Student: The target is an RNA-binding S4 domain-containing protein: MTPMQTDSSSCRLDVWLWRARFFKTRALSAKACESGHIRIERFGKVVRVEKPSTFIKPDDHLIFALGTRLLDIVVVDTGERRGPASEAQSLYRQAEPHRE

The starting minibinder is: DKELERNYRYGRKIKRIVEKGLSPYVSVKKYLKPNFIIILVVYYGVPFLVFIDRPNKKTIAEAIDELIELLRKAGKYEAIKELEELKKEVLQ

Predicted complex (target, then binder):
Amino acid sequence: MTPMQTDSSSCRLDVWLWRARFFKTRALSAKACESGHIRIERFGKVVRVEKPSTFIKPDDHLIFALGTRLLDIVVVDTGERRGPASEAQSLYRQAEPHRE
Amino acid sequence: DKELERNYRYGRKIKRIVEKGLSPYVSVKKYLKPNFIIILVVYYGVPFLVFIDRPNKKTIAEAIDELIELLRKAGKYEAIKELEELKKEVLQ
Repeated sequence: MTPMQTDSSSCRLDVWLWRARFFKTRALSAKACESGHIRIERFGKVVRVEKPSTFIKPDDHLIFALGTRLLDIVVVDTGERRGPASEAQSLYRQAEPHRE
Repeated sequence: DKELERNYRYGRKIKRIVEKGLSPYVSVKKYLKPNFIIILVVYYGVPFLVFIDRPNKKTIAEAIDELIELLRKAGKYEAIKELEELKKEVLQ
């Protein structure tokens, strides 16, 4: 019945960023992932994103600049599609940045 | 923790020097976690981003070099001099 199992708890980062509407297109999202300017924080460890196919899952922190703003967001849900803005906003929540 | 306090101190000094050098058309924001530092410089609305993974004397000095290049393109030679002095302090 399940001839091939997929990990439904994870999602490619480029797809997720596009679903969450941080980028208008999959191509722009992939370019952002390749820039070296996104970090995933997971269980206190930080991984530098180098490939758009990097997997993310709920509870990951994504740290990156979007325009002139520095974001620290928490993945809530990987989603299934690029839906309307309200659905996209439900895929994440803001975290408080660490400040000096 | 001495290492974290060092990172805070150098991050604060870097921010101060860059903001002074690019003033008044600049904002500098730093984001500090125990295992990395982010410095976001916005100059005339254009962002310039420096990441310091695993902060230590070498990686902080490398970040200073990136910022020196930004200041050089902006012609801010006094701020470059200040960052060069800070780099020497970092590498002691």

Tutor: Every structure and binding outcome here comes from computation rather than experiment.

Student: The binder's loop residue Asn35 hydrogen-bonds to the backbone of target Gly44 and rests against Val46. True or false: mutating asparagine 35 to leucine would outperform the starting baseline.

Tutor: False, it is predicted to underperform badly, with no reliable bound arrangement. Leucine's side chain cannot hydrogen-bond, so the loop probably loses an anchor.

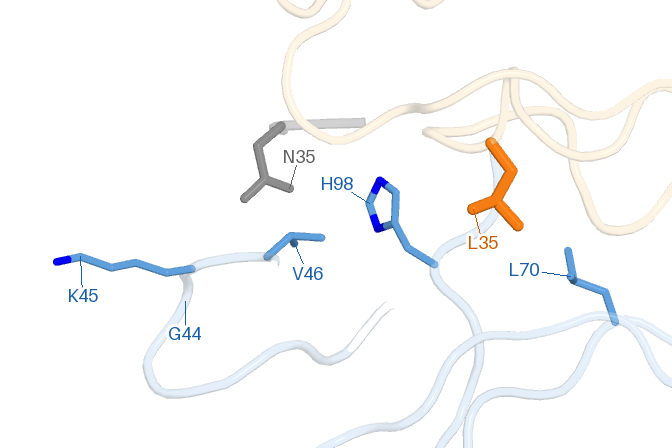
Asparagine 35 to leucine, overlaid on the baseline pose, with the old side chain gray, the new one orange, and target residues including Gly44 and Val46 blue. Only one of the repeated predictions is pictured each time, with dashes for its possible hydrogen bonds; the text goes by what most predictions agree on, which may be fewer bonds.

Student: Arg12, in the binder's first helix, grazes target Glu100. Does arginine 12 to glutamate compromise binding?

Tutor: No, predicted binding matches the baseline. Glutamate also grazes Glu100, apparently too loosely for the reversed charge to matter. Arginine stays.

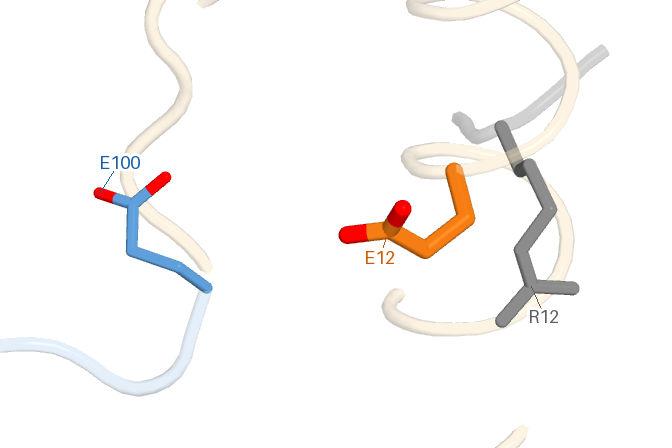
Arginine 12 to glutamate, beside target Glu100.

Student: Gly45, in a binder loop, just reaches target Thr68. What would you expect from glycine 45 to isoleucine?

Tutor: Expect much weaker binding, with no convincing placement on the target. That faint contact explains little; perhaps the loop needs a backbone shape that glycine adopts easily.

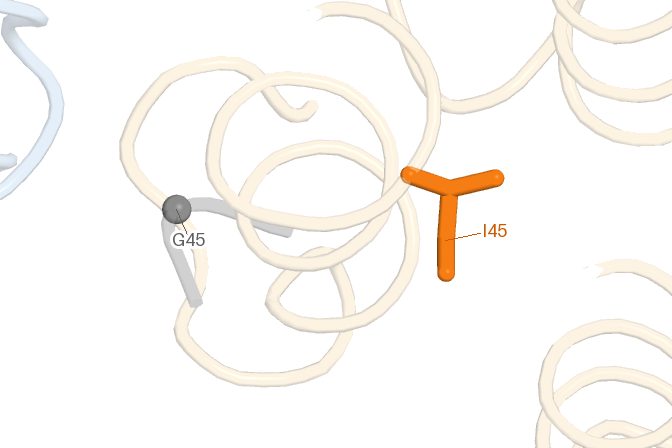
Glycine 45 to isoleucine, overlaid on the baseline pose, with no target residue near enough to draw.

Student: Leu40, on the binder's second strand, sits against target Leu70. True or false: leucine 40 to isoleucine strengthens binding.

Tutor: False; predicted binding gets weaker, and the binder's placement becomes uncertain. Both residues are hydrophobic and equal in size, so branching nearer the backbone may spoil the fit.

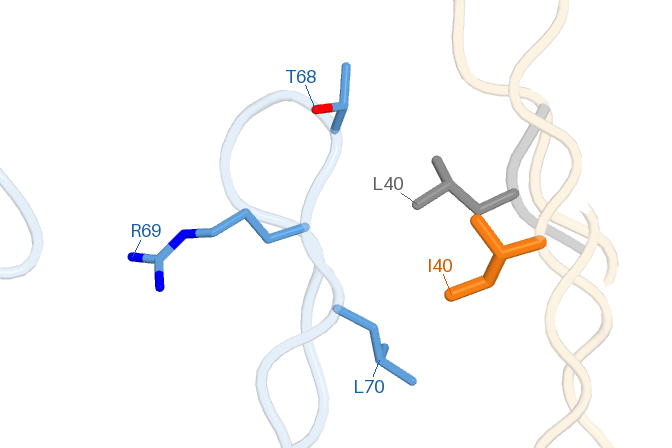
Leucine 40 to isoleucine, with target Thr68, Arg69 and Leu70.

Student: Ile38, on the same strand, also leans on target Leu70. Is binding lost with isoleucine 38 to alanine?

Tutor: No, predicted binding improves, and this mutant becomes the baseline. Alanine only brushes Leu70. Binder Tyr31 leaves Leu70 and hydrogen-bonds to target His98, while binder Phe36 and Leu40 gain contacts with target Arg39 and Ala65, respectively. Removing bulk may let the neighbors settle closer.

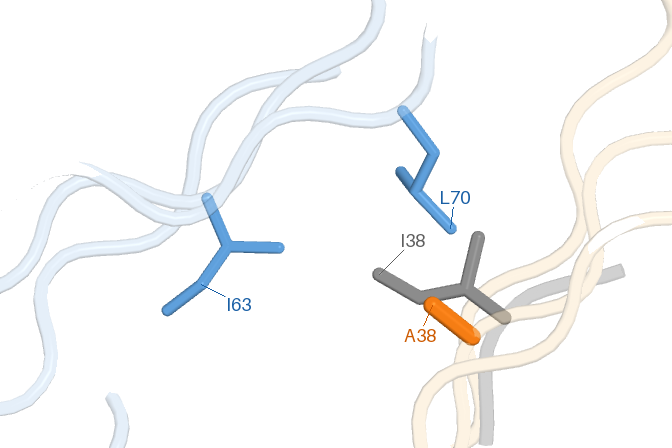
Isoleucine 38 to alanine, with target Ile63 and Leu70.

Student: Tyr8, in the binder's first helix, lies against target Arg99. Up, down or flat: how does tyrosine 8 to tryptophan affect binding?

Tutor: Flat, by prediction, so tyrosine stays. Tryptophan makes no lasting target contact. Among other shifts, binder Lys33 trades packing against target Glu41 for a salt bridge with Asp72, so gains and losses may cancel.

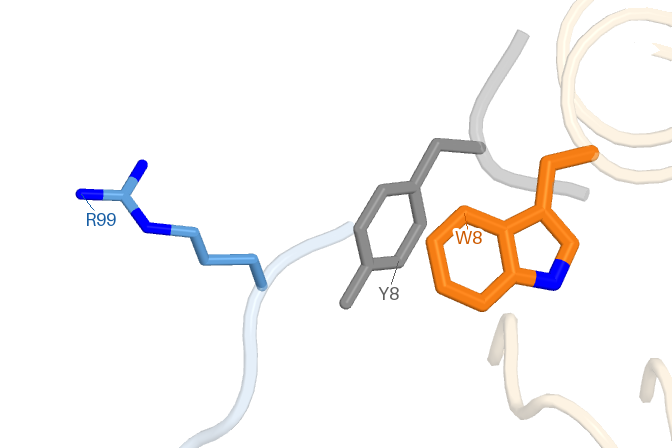
Tyrosine 8 to tryptophan, with target Arg99.

Student: Val42, on the binder's second strand, contacts target Thr68. True or false: valine 42 to phenylalanine would beat the baseline.

Tutor: False, it is predicted to fall far behind, and no dependable complex emerges. The ring is probably too large for the space beside Thr68.

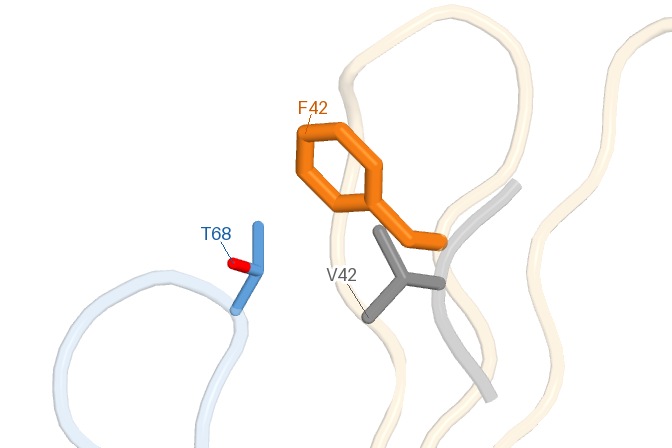
Valine 42 to phenylalanine, beside target Thr68.

Student: Phe51, on the binder's third strand, rests against target His37 and Arg39. Does phenylalanine 51 to glycine compromise binding?

Tutor: Yes, modelled binding suffers, and the bound geometry is unclear. Glycine removes a broad surface suited to the flat groups of histidine and arginine, and may also loosen the strand.

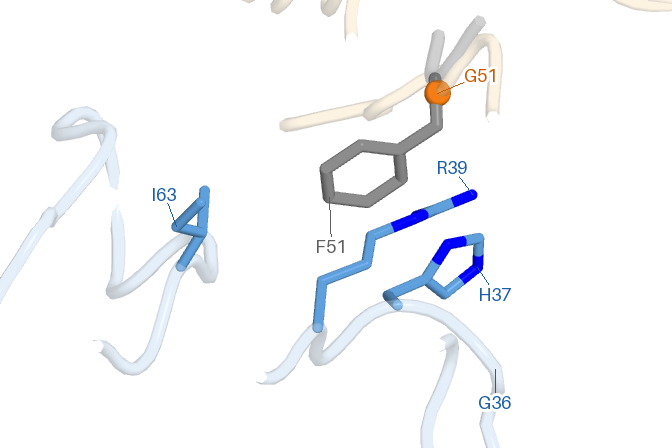
Phenylalanine 51 to glycine, with target Gly36, His37, Arg39 and Ile63.

Student: Lys30, on the binder's first strand, lies against target Glu100. What would you expect from lysine 30 to asparagine?

Tutor: Expect roughly unchanged binding. Asparagine only skims Glu100, suggesting that lysine's reach and charge add little here. The baseline keeps lysine.

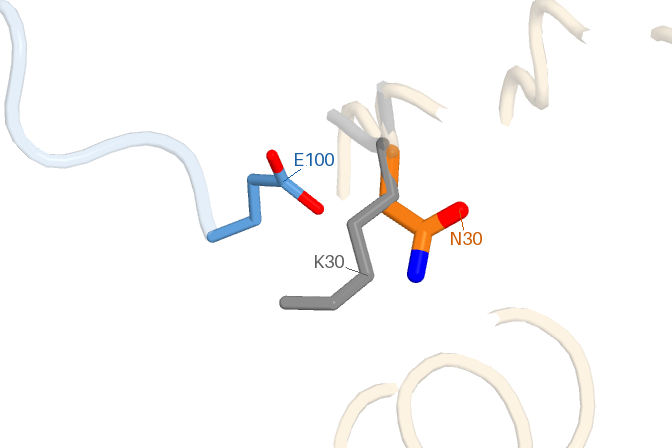
Lysine 30 to asparagine, near target Glu100.

Student: Binder Leu40 now nestles against target Ala65, Arg69 and Leu70. True or false: leucine 40 to glycine strengthens binding.

Tutor: False; computed binding weakens, without a trustworthy docked position. Removing the side chain probably leaves this patch unfilled.

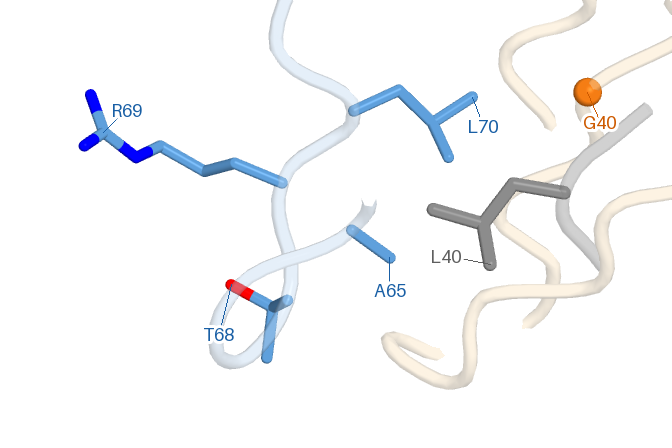
Leucine 40 to glycine, with target Ala65, Thr68, Arg69 and Leu70.

Student: Lys29, on the binder's first strand, makes glancing contact with target Leu70. Is binding lost with lysine 29 to glutamine?

Tutor: No, a gain is predicted, and the mutation joins the baseline. Glutamine presses against Leu70 and hydrogen-bonds to the target backbone at Thr68 and Leu70, although binder Tyr31 loses its contacts with target His98. An amide can both donate and accept hydrogen bonds, which likely suits this exposed backbone.

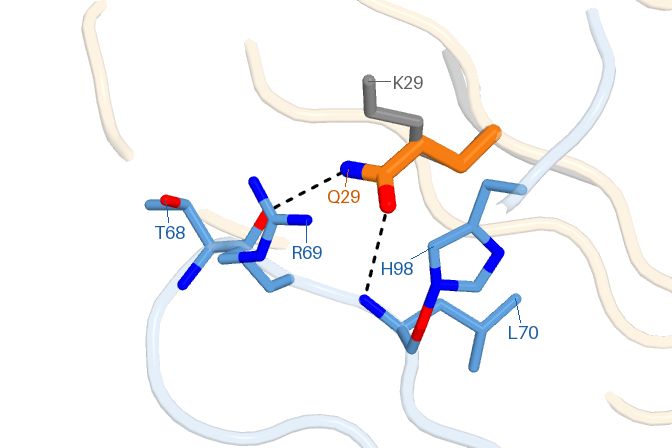
Lysine 29 to glutamine, with target Thr68, Arg69, Leu70 and His98.

Student: Phe36, on the binder's second strand, meets target Arg39, Val46 and Ile63. Up, down or flat for phenylalanine 36 to leucine?

Tutor: Up, by a large predicted margin, so this is the new baseline. Leucine touches the same residues, so the contacts alone don't explain the gain. A smaller, nonplanar hydrophobic side chain may fit among them more comfortably.

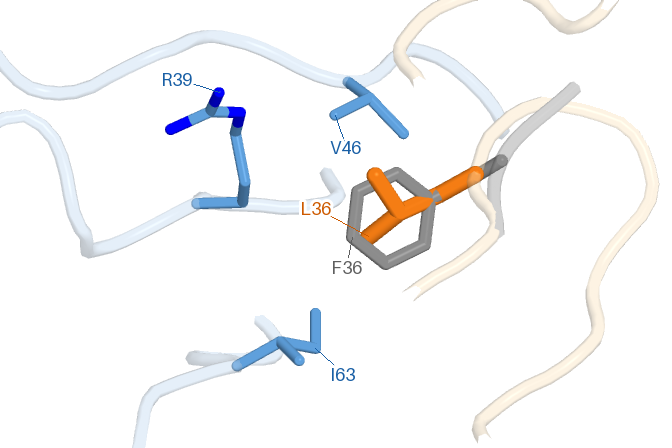
Phenylalanine 36 to leucine, with target Arg39, Val46 and Ile63.

Student: Binder Lys30 now only brushes target Leu70. True or false: lysine 30 to leucine would outperform the baseline.

Tutor: False, the two are predicted to tie, and lysine stays. Leucine grazes target His98, and binder Arg12 settles against target Glu100. As with asparagine, this position seems too peripheral to matter much.

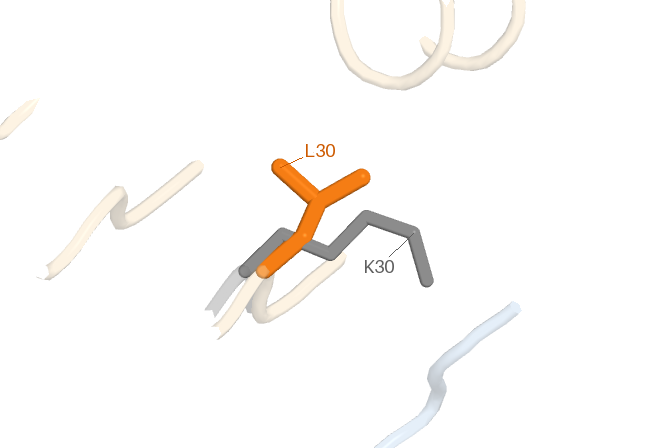
Lysine 30 to leucine, with no target residue close enough to show.

Student: Ala63, in the binder's second helix, has no persistent target contact. Does alanine 63 to glycine compromise binding?

Tutor: No, computed binding is about equal, and alanine stays. Glycine makes no lasting contact either, though binder Asn35 picks up packing against target Val46. Lying outside the interface probably explains the tolerance.

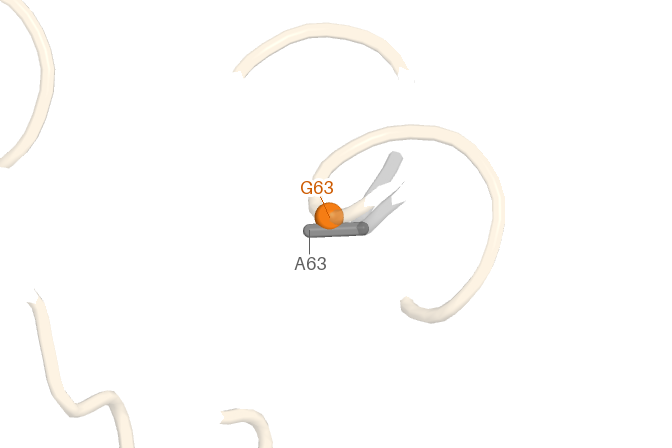
Alanine 63 to glycine, with no target residue in drawing range.

Student: With binder Leu40 still against target Ala65, Arg69 and Leu70, what would you expect from leucine 40 to glutamine?

Tutor: Expect far weaker binding. Glutamine merely skims those residues, plus Gly67 and Thr68. Binder Tyr31 loses target Ile63, although binder Arg12 gains contact with target Glu100 and binder Lys33 forms a salt bridge with target Asp72. Taken with isoleucine and glycine, this suggests the patch needs both leucine's shape and its nonpolar character.

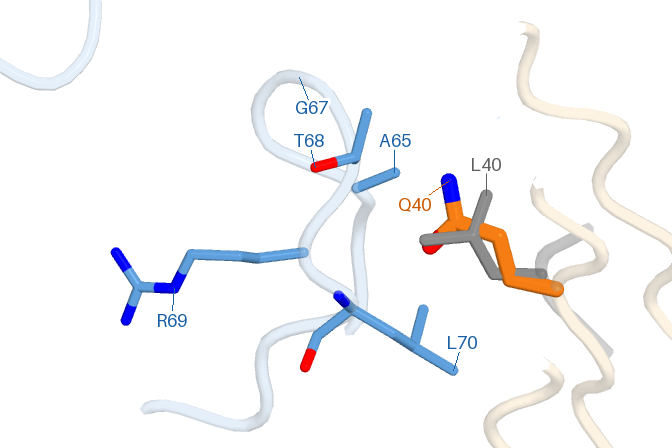
Leucine 40 to glutamine, with target Ala65 and Gly67 through Leu70.

Student: Tyr31, on the binder's first strand, contacts target Ile63 and Asp72, hydrogen-bonding to the latter. True or false: tyrosine 31 to leucine strengthens binding.

Tutor: True, predicted binding improves, and the mutation is kept. Leucine sits against target Ile63 and His98, while binder Lys33 gains a salt bridge with Asp72. Leucine plausibly preserves hydrophobic packing while freeing the aspartate for a charged partner.

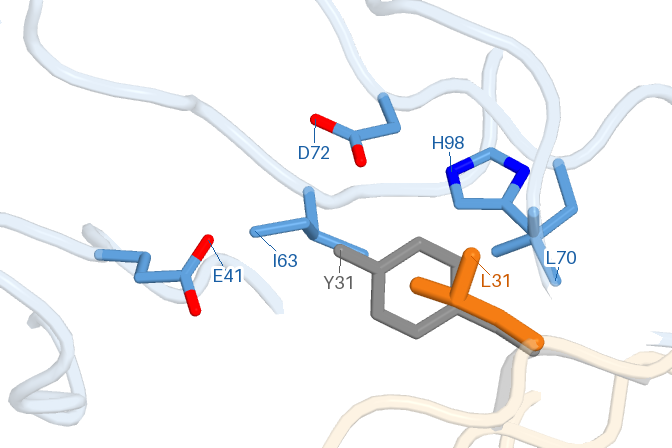
Tyrosine 31 to leucine, with target Glu41, Ile63, Leu70, Asp72 and His98.

Student: Which design comes out best overall?

Tutor: The one combining isoleucine 38 to alanine, lysine 29 to glutamine, phenylalanine 36 to leucine and tyrosine 31 to leucine. Its interface is confidently modelled, and its predicted binding is far better than the starting design's.

Its sequence is: DKELERNYRYGRKIKRIVEKGLSPYVSVQKLLKPNLIAILVVYYGVPFLVFIDRPNKKTIAEAIDELIELLRKAGKYEAIKELEELKKEVLQ

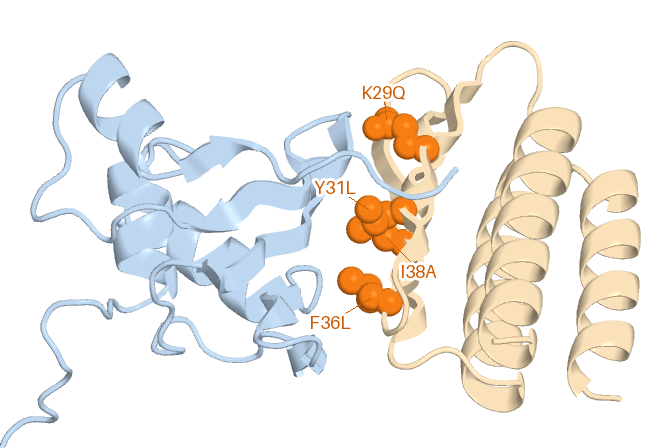
The whole final complex, with the target pale blue, the binder pale orange, and side chains that differ from the start as orange spheres.

Student: What does this target want from a binder?

Tutor: The predictions favor strands bearing modestly sized hydrophobic side chains. Binder Leu31 and Leu36 meet target Ile63, while a small Ala38 and Leu40 cover target Leu70. Binder Val42 fits against target Thr68, and the ring of binder Phe51 covers target His37, Arg39 and Ile63.

Around that core, they favor amides at binder Gln29 and Asn35 that hydrogen-bond to the target's backbone. Modelled salt bridges also join binder Lys33 to target Glu41 and Asp72, and binder Asp53 to target Arg39, though no mutant tests them directly. Binder positions 8, 12, 30 and 63 tolerate the substitutions tried.

In the binder, the predictions argue against bulk at Val42 or Gly45, stripping the ring from Phe51, making Asn35 hydrophobic, or replacing Leu40 with something tiny, polar or differently branched.